# Mutating a minibinder against a universal stress protein

The target, a universal stress protein from Pseudomonadota: MGIHNRILLAVDLHPDYDEYTTQRAVAFAKEQNAQLYIIHCIEPIHAYGAAQGYQLILEVEKQVEDEANKALSELAKQYNIPEEQQIIMQGPPQRVIVEQAKTLNADLIIVGEHGRHGFSLLFGSTADGIIHHAHCDVLAIRAQEEKKAE

The starting binder, 73 residues long: NEIYFGRIKVRKRKDGRYSIIVFDDDGKVDEYLIANSSERFFPAAGKIIKEMPDEEIKKILDEFLKKLEEEEE

Modelled complex:
Amino acid sequence: MGIHNRILLAVDLHPDYDEYTTQRAVAFAKEQNAQLYIIHCIEPIHAYGAAQGYQLILEVEKQVEDEANKALSELAKQYNIPEEQQIIMQGPPQRVIVEQAKTLNADLIIVGEHGRHGFSLLFGSTADGIIHHAHCDVLAIRAQEEKKAE
Amino acid sequence: NEIYFGRIKVRKRKDGRYSIIVFDDDGKVDEYLIANSSERFFPAAGKIIKEMPDEEIKKILDEFLKKLEEEEE
Repeated sequence: MGIHNRILLAVDLHPDYDEYTTQRAVAFAKEQNAQLYIIHCIEPIHAYGAAQGYQLILEVEKQVEDEANKALSELAKQYNIPEEQQIIMQGPPQRVIVEQAKTLNADLIIVGEHGRHGFSLLFGSTADGIIHHAHCDVLAIRAQEEKKAE
Repeated sequence: NEIYFGRIKVRKRKDGRYSIIVFDDDGKVDEYLIANSSERFFPAAGKIIKEMPDEEIKKILDEFLKKLEEEEE
């Protein structure tokens, strides 16, 4: 039996950054024989809701959702994460991730952070909000860029 | 109540949670673990920082534990 048994990994589905964070989370879960859930939150598009733009916003949101489902499924398949452990939700990540961790009885949330300048000592990010509101342990991992030698 | 050891900072927060922060060479946060209990914190901290020699990690955690015991007079 490991230190953590049910782990919720939050990913942003950014091709340049998710690989490192996901590898770290999967390795950590395997060392502990933990169940690993993976979640992506689709943030709402904040645009003014003029009638002319509303249908365009809906079309963009649908395409974002379709692309997110495909990307999450591909990432999860690469690491053999079962479909029932893959979660896509809409809403503010800080709130959604904490609520899902409670629903799943997760004992650890793993979240990546990929600012251009890395983490600050005083978080103002998704990771900071999760740390503030979570009822379980939190591991925040700085995402790393792999291919910058073009 | 915190210990700063090279690029690692370990503390017991005022909210009762334990934290370990790993900084990169530029002083930016690379990893941050926060745990609700010492029971999970200390083993997890040792596993999270795989890129550091186990002896160095153990030394930091042992020093932190000693400091906490001194506060329980």

The site centres on the target's strand from D137 to R142. Around it lie the target's N-terminal G2, I3 and H4, a helix carrying Y20, R24, F28, E31 and Q32, and a hydrophobic patch including L122 and I131. The binder's fourth strand pairs with the target strand through backbone hydrogen bonds from D30, Y32 and I34, while its first helix lies against target I3 and F28.

All structures and binding effects here are computed, not measured. Each mutant is built from the parent sequence, meaning the best design so far, and compared with it.

## 1. D30P/L33K/K47N

The predicted outcome of D30P/L33K/K47N is a large loss of binding. The mutant cannot be placed reliably on the target. In the parent, binder D30 pairs with target R142, L33 rests on target L139, and K47 lies against target I3 and F28. Proline lacks a backbone NH and lysine brings charge to a hydrophobic contact, so either could be disruptive.

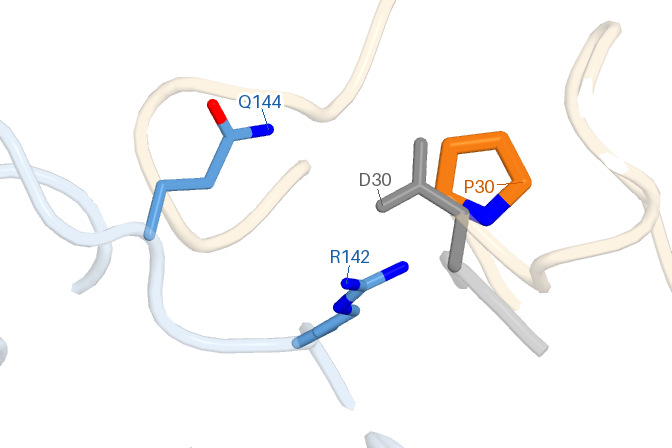
D30P, overlaid on the parent's pose near target R142 and Q144, with the old side chain gray, the new one orange and target residues blue. Here and below, any dashes link polar atoms that lie close in one sampled model; the discussion ignores those that don't recur across predictions.

## 2. A35K

The model says A35K greatly weakens the interface. Binder A35, on the pairing strand, sits against target D137. Lysine might seem a natural partner for aspartate, but no dependable complex emerges, suggesting there is too little room for it.

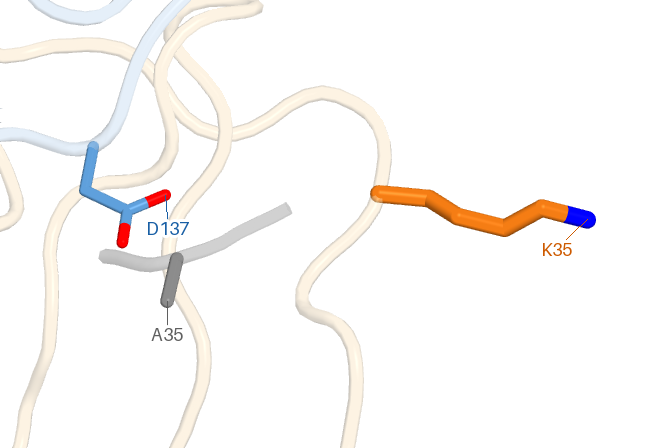
A35K, overlaid on the parent's pose beside target D137.

## 3. L33A/N36H/I48L

For L33A/N36H/I48L, the model expects binding to fall sharply. Binder L33 and I48 both touch target L139 in the parent, and loop residue N36 hydrogen-bonds to target H135 and D137. The mutant's placement is uncertain, and the three effects cannot be separated here.

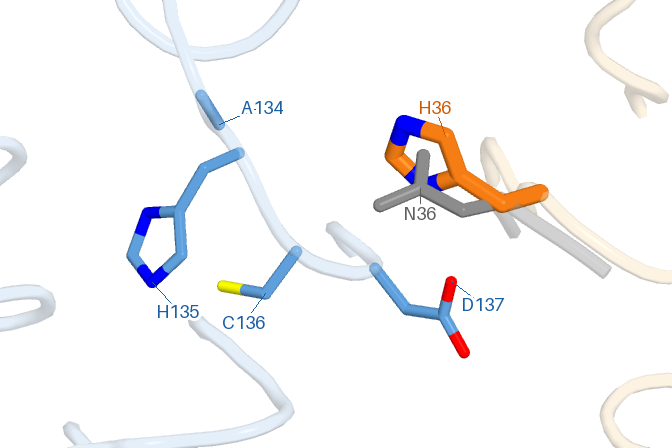
N36H beside target A134, H135, C136 and D137.

## 4. L33I

L33I is predicted to bind far more weakly than the parent sequence. Isoleucine still touches target L139, but binder A35 loses target D137 and binder K47 loses target I3. Branching closer to the backbone may change how the binder seats, even though hydrophobicity is preserved.

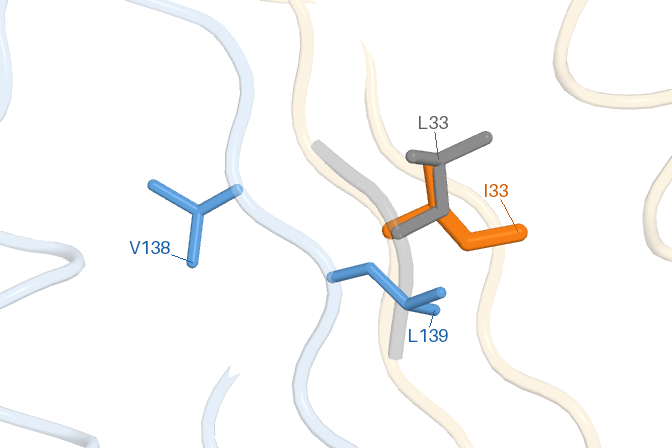
L33I beside target V138 and L139.

## 5. D30W/E31F/L33V

With the parent sequence as the baseline, D30W/E31F/L33V greatly lowers predicted affinity. The pairing strand gains two bulky aromatics, gives up the acid that bridges to target R24, and offers target L139 a shorter side chain. No trustworthy arrangement is found, and any of these changes could contribute.

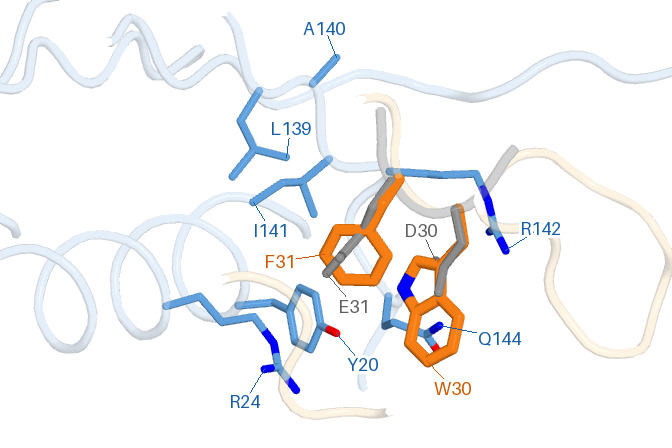
D30W/E31F near target R24, I141, R142 and Q144.

## 6. K28Q/R40Y/K50N

On this prediction, K28Q/R40Y/K50N would make binding much weaker. Binder Q28 contacts target R116 and hydrogen-bonds to the backbone of target H117, both of which lysine only grazed. However, binder Y40, though still against target I3, gives up the salt bridge to target D137, and N50 gives up the one to target E31. Binder A35 and K47 also lose contacts. These losses plausibly outweigh the gain.

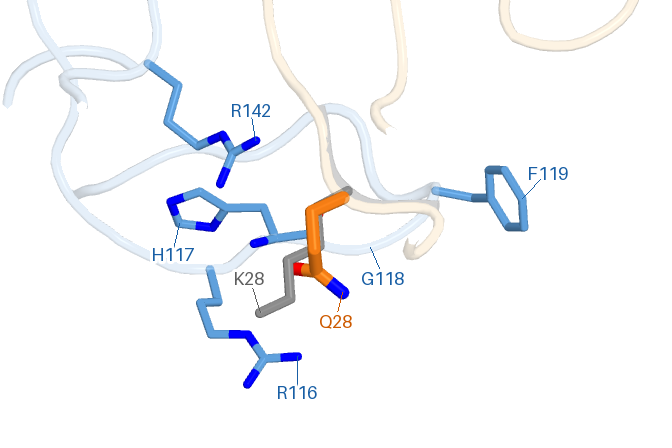
K28Q near target R116, H117, G118 and F119.

## 7. L33A

The predicted outcome of L33A alone is a large loss of binding. The binder no longer settles into a credible position, probably because alanine cannot cover target L139 as leucine does. This mutation would be enough to account for mutant 3.

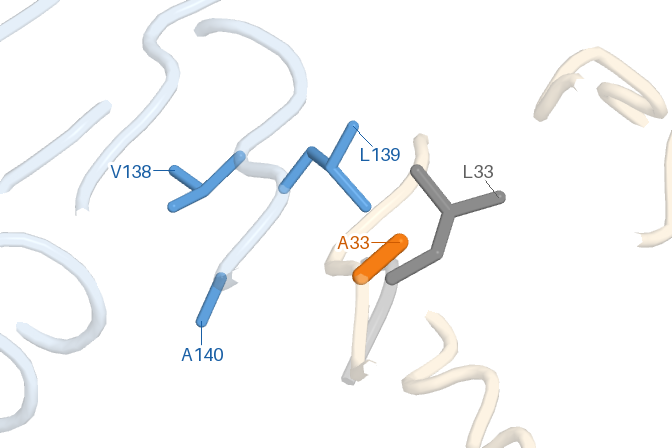
L33A beside target V138, L139 and A140.

## 8. E31K

The model says E31K leaves the interface about as strong as before. Binder position 31 swaps a salt bridge with target R24 for a like charge nearby, and binder I48 loses target L139. In possible compensation, binder D30 takes over the bridge and binder I21 meets target L121. The parent sequence stays.

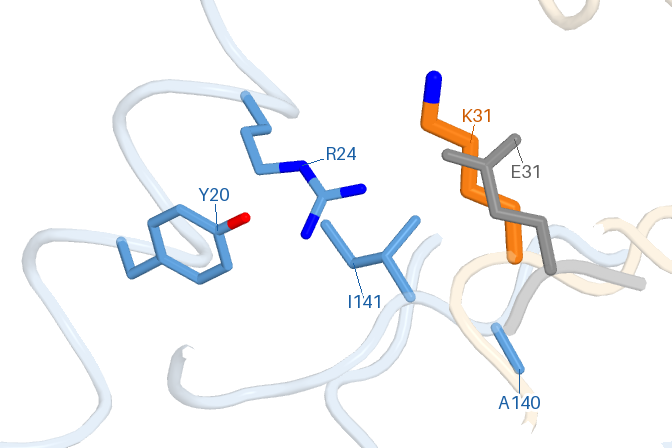
E31K near target Y20, R24 and I141.

## 9. K28G

For K28G, the model expects binding to rise. Binder K28 only brushes the target's R116 to G118 stretch and R142, and glycine only brushes target G118 and F119. Elsewhere, binder K50 gains contact with target R24. Direct contacts explain little, but glycine's backbone freedom may suit this loop ahead of the pairing strand. K28G joins the parent sequence.

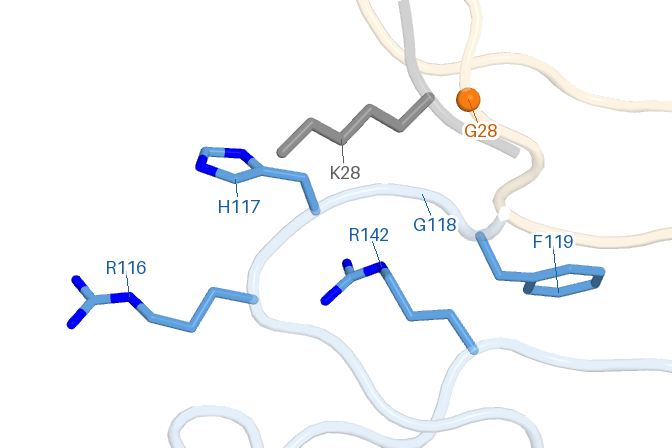
K28G near target R116, H117, G118, F119 and R142.

## 10. G28E

G28E is predicted to bind more weakly than the new parent sequence. Like glutamine earlier, glutamate reaches target R116 and the backbone of target H117, while binder R40 loses some contact with target D137. The added contacts apparently do not repay the loss of glycine.

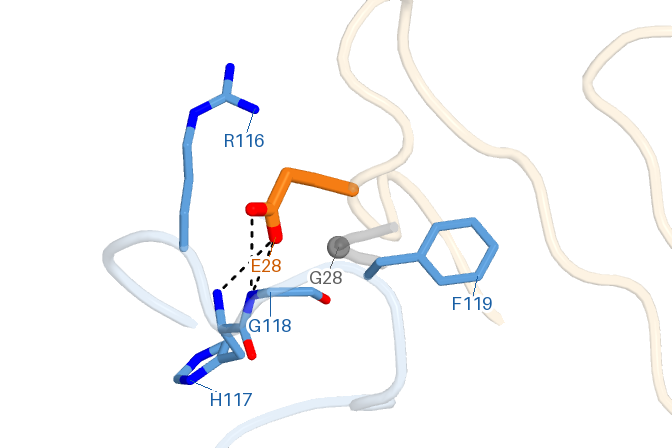
G28E near target R116, H117, G118 and F119.

## 11. S38P

Relative to the parent sequence, S38P keeps predicted affinity at baseline. Neither residue makes lasting contact with the target. The position lies at the start of the binder's first helix, where proline is often tolerated. The mutation is not kept.

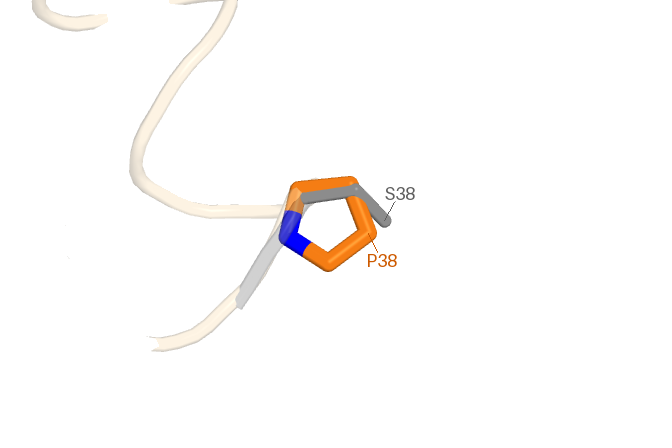
S38P, with no target residue close enough to draw.

## 12. F5R/D30L/P43N

On this prediction, F5R/D30L/P43N would make binding stronger. Binder position 5 stays clear of the target. Binder L30 loses aspartate's salt bridge to target R142 but keeps the backbone pairing and touches target Q144. Where P43 rested on target I3, N43 hydrogen-bonds to target Q32 and the backbone of target G2.

Binder R40 also gains target H4, and binder K47 trades target I3 for target F28 and E31. The helix may sit better, but no mutation can be credited alone. All three join the parent sequence.

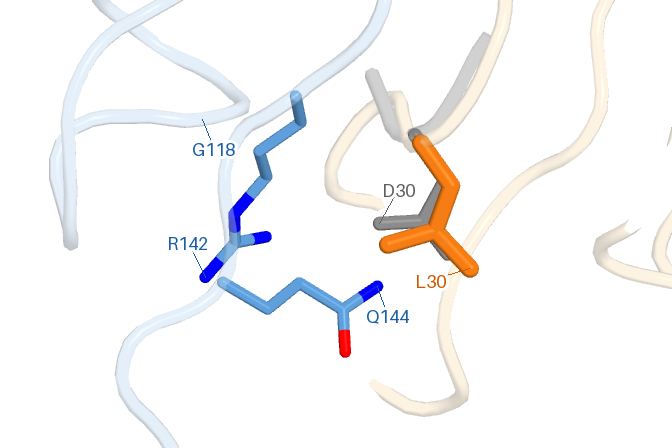
D30L near target G118, R142 and Q144.

## 13. L30T/E31D/K47R

The predicted outcome of L30T/E31D/K47R is a loss of binding. Binder T30 keeps the backbone pairing but leans on target R142 instead of Q144. Binder D31 still bridges to target R24, and R47 adds a bridge to target E31. Meanwhile, binder V29, K50 and E51 lose target L122, R24 and Y20, respectively, perhaps offsetting that addition.

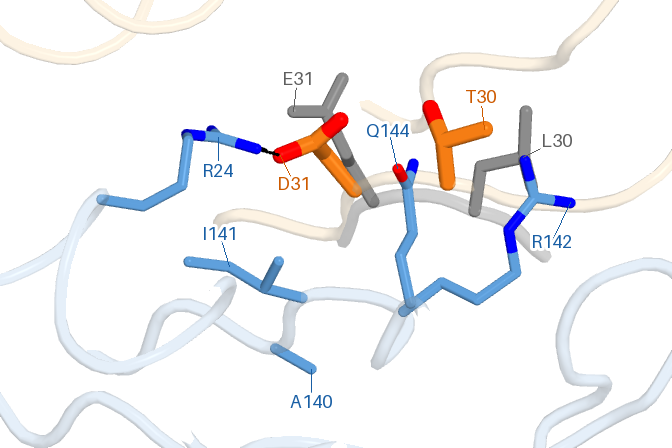
L30T/E31D near target R24, R142 and Q144.

## 14. D24R/E31D/Y32I

The model says D24R/E31D/Y32I weakens the interface. Reversing the charge at binder position 24 removes its salt bridge with target R142. Binder I32 keeps its backbone bond to target A140 but exchanges target L122 and I131 for F123, and binder I34 loses side-chain contact with target V138.

As in mutant 13, binder D31 holds target R24 while binder K50 and E51 lose their partners. The shorter acid may shift this region, but it is never tested alone.

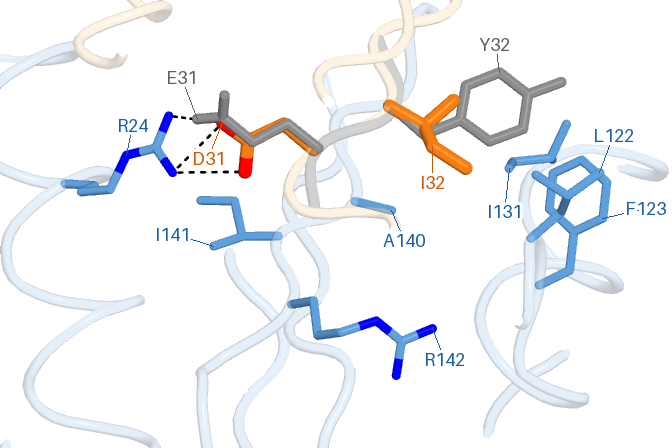
Y32I/E31D near target R24, L122, F123, I131 and A140.

## 15. V29I/Y32L/N36R

For V29I/Y32L/N36R, the model expects binding to hold. Binder position 29 moves from target L122 to L121, L32 keeps target I131 but loses L122, and L30 loses target Q144. Binder R36 preserves asparagine's hydrogen bonds and adds contacts along target A134 to C136. Gains and losses seem to balance, and the parent sequence stays.

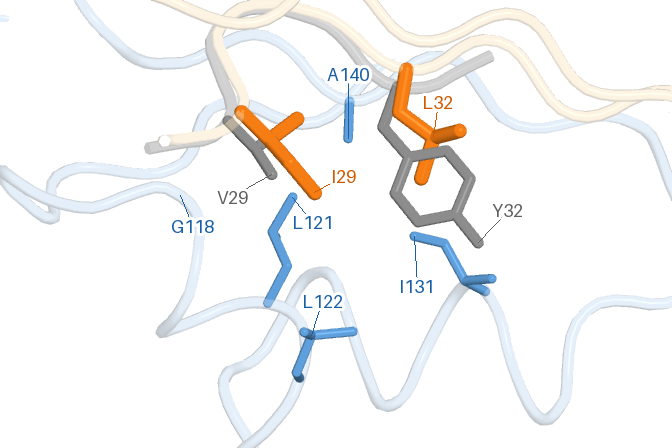
Y32L/V29I near target L121, L122, I131 and A140.

## 16. V29Q

V29Q and the parent sequence are predicted to be about equivalent. Glutamine keeps valine's contact with target L122 and adds hydrogen bonds involving target L121, F123 and R142, while binder D24 loses its bridge to target R142. The new bonds may merely replace bonds to water. The mutation is not kept.

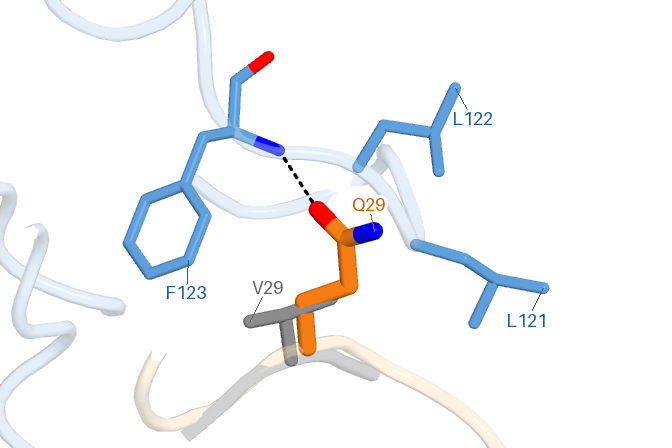
V29Q beside target L121, L122 and F123.

## 17. I34L

Against the parent sequence, I34L leaves predicted affinity essentially unchanged. Leucine keeps the backbone bond to target V138 but loses side-chain contact with it and with target I131. Binder R17 and V29 also lose contacts, while Y32 gains target L121. The contacts do not readily explain this tolerance, and I34 stays.

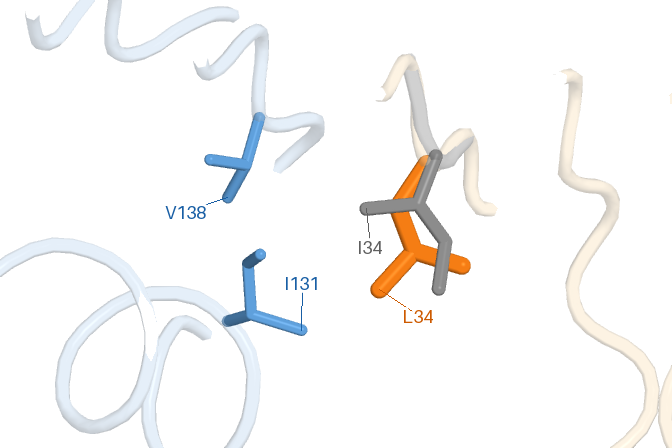
I34L beside target I131 and V138.

## 18. E51Y

On this prediction, E51Y would make binding no different. The binder's loop trades a hydrogen bond to target Y20 for aromatic contact with it and a hydrogen bond to the backbone of target R142. Binder V29 loses target L122. The exchange appears even, and E51 stays.

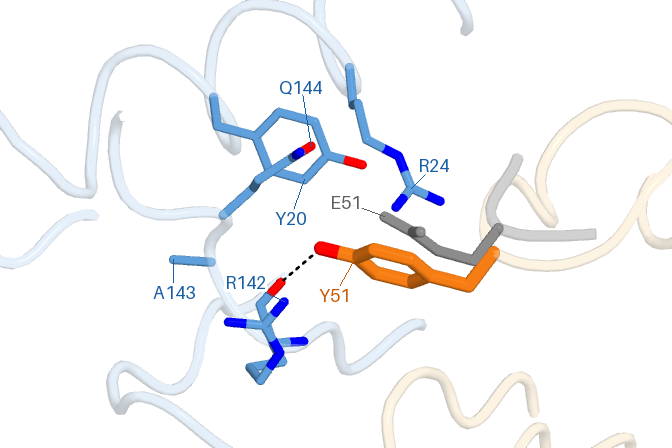
E51Y near target Y20, R24 and R142.

## 19. L33R/N43H/K50Y

The predicted outcome of L33R/N43H/K50Y is a large loss of binding. Binder R33 still touches target L139 but brings charge to a hydrophobic spot. H43 loses the hydrogen bonds to target G2 and Q32, and Y50 leaves target R24. Binder V29, I34 and A35 lose contacts too, though R40 gains a bond to target D107. Earlier mutants make position 33 a likely contributor.

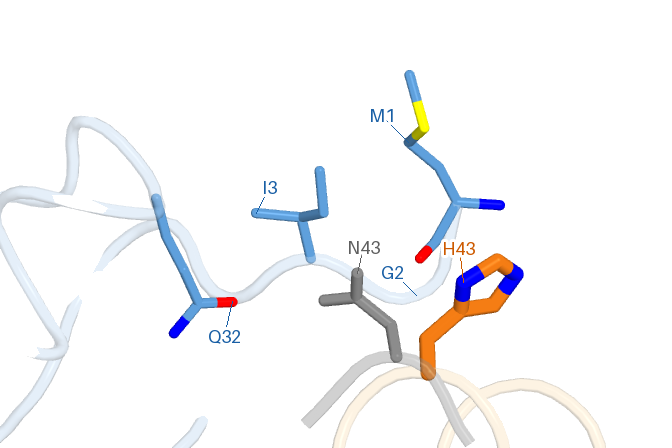
N43H near target M1, G2, I3 and Q32.

## What the target wants from a binder

The best design is mutant 12, carrying F5R/K28G/D30L/P43N. It is predicted to bind far better than the start, with a confidently modelled interface.

Its sequence: NEIYRGRIKVRKRKDGRYSIIVFDDDGGVLEYLIANSSERFFNAAGKIIKEMPDEEIKKILDEFLKKLEEEEE

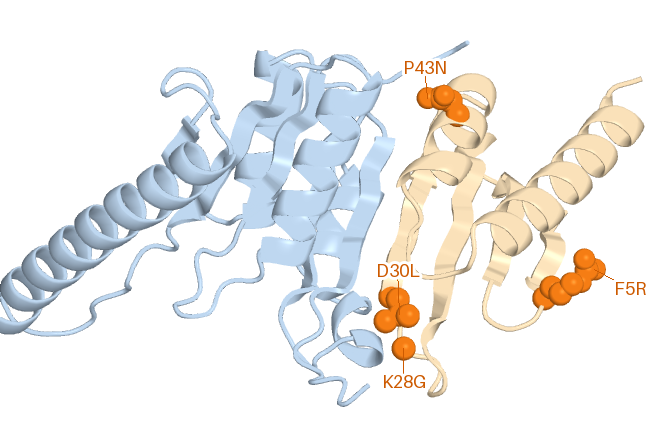
The final complex, with the target pale blue, the binder pale orange and side chains that differ from the start as orange spheres.

The predictions favor a binder strand whose positions 30, 32 and 34 pair with the backbone of target R142, A140 and V138. On that strand, they favor leucine at 33 against target L139, a small residue at 35 beside target D137, and hydrophobic side chains at 32 and 34 near target I131.

Around the strand, the favored binder has glycine at 28, arginine at 40 bridging to target D137, and asparagine at 43 bonding to target G2 and Q32, although the last two are never tested alone. Binder positions 29, 38 and 51 tolerate the replacements tried, and 31 accepts lysine.

The predictions argue against replacing binder L33, even with isoleucine, and against lysine at 35 or glutamate at 28. Extra contacts at the edge of the site are not enough on their own to improve predicted binding.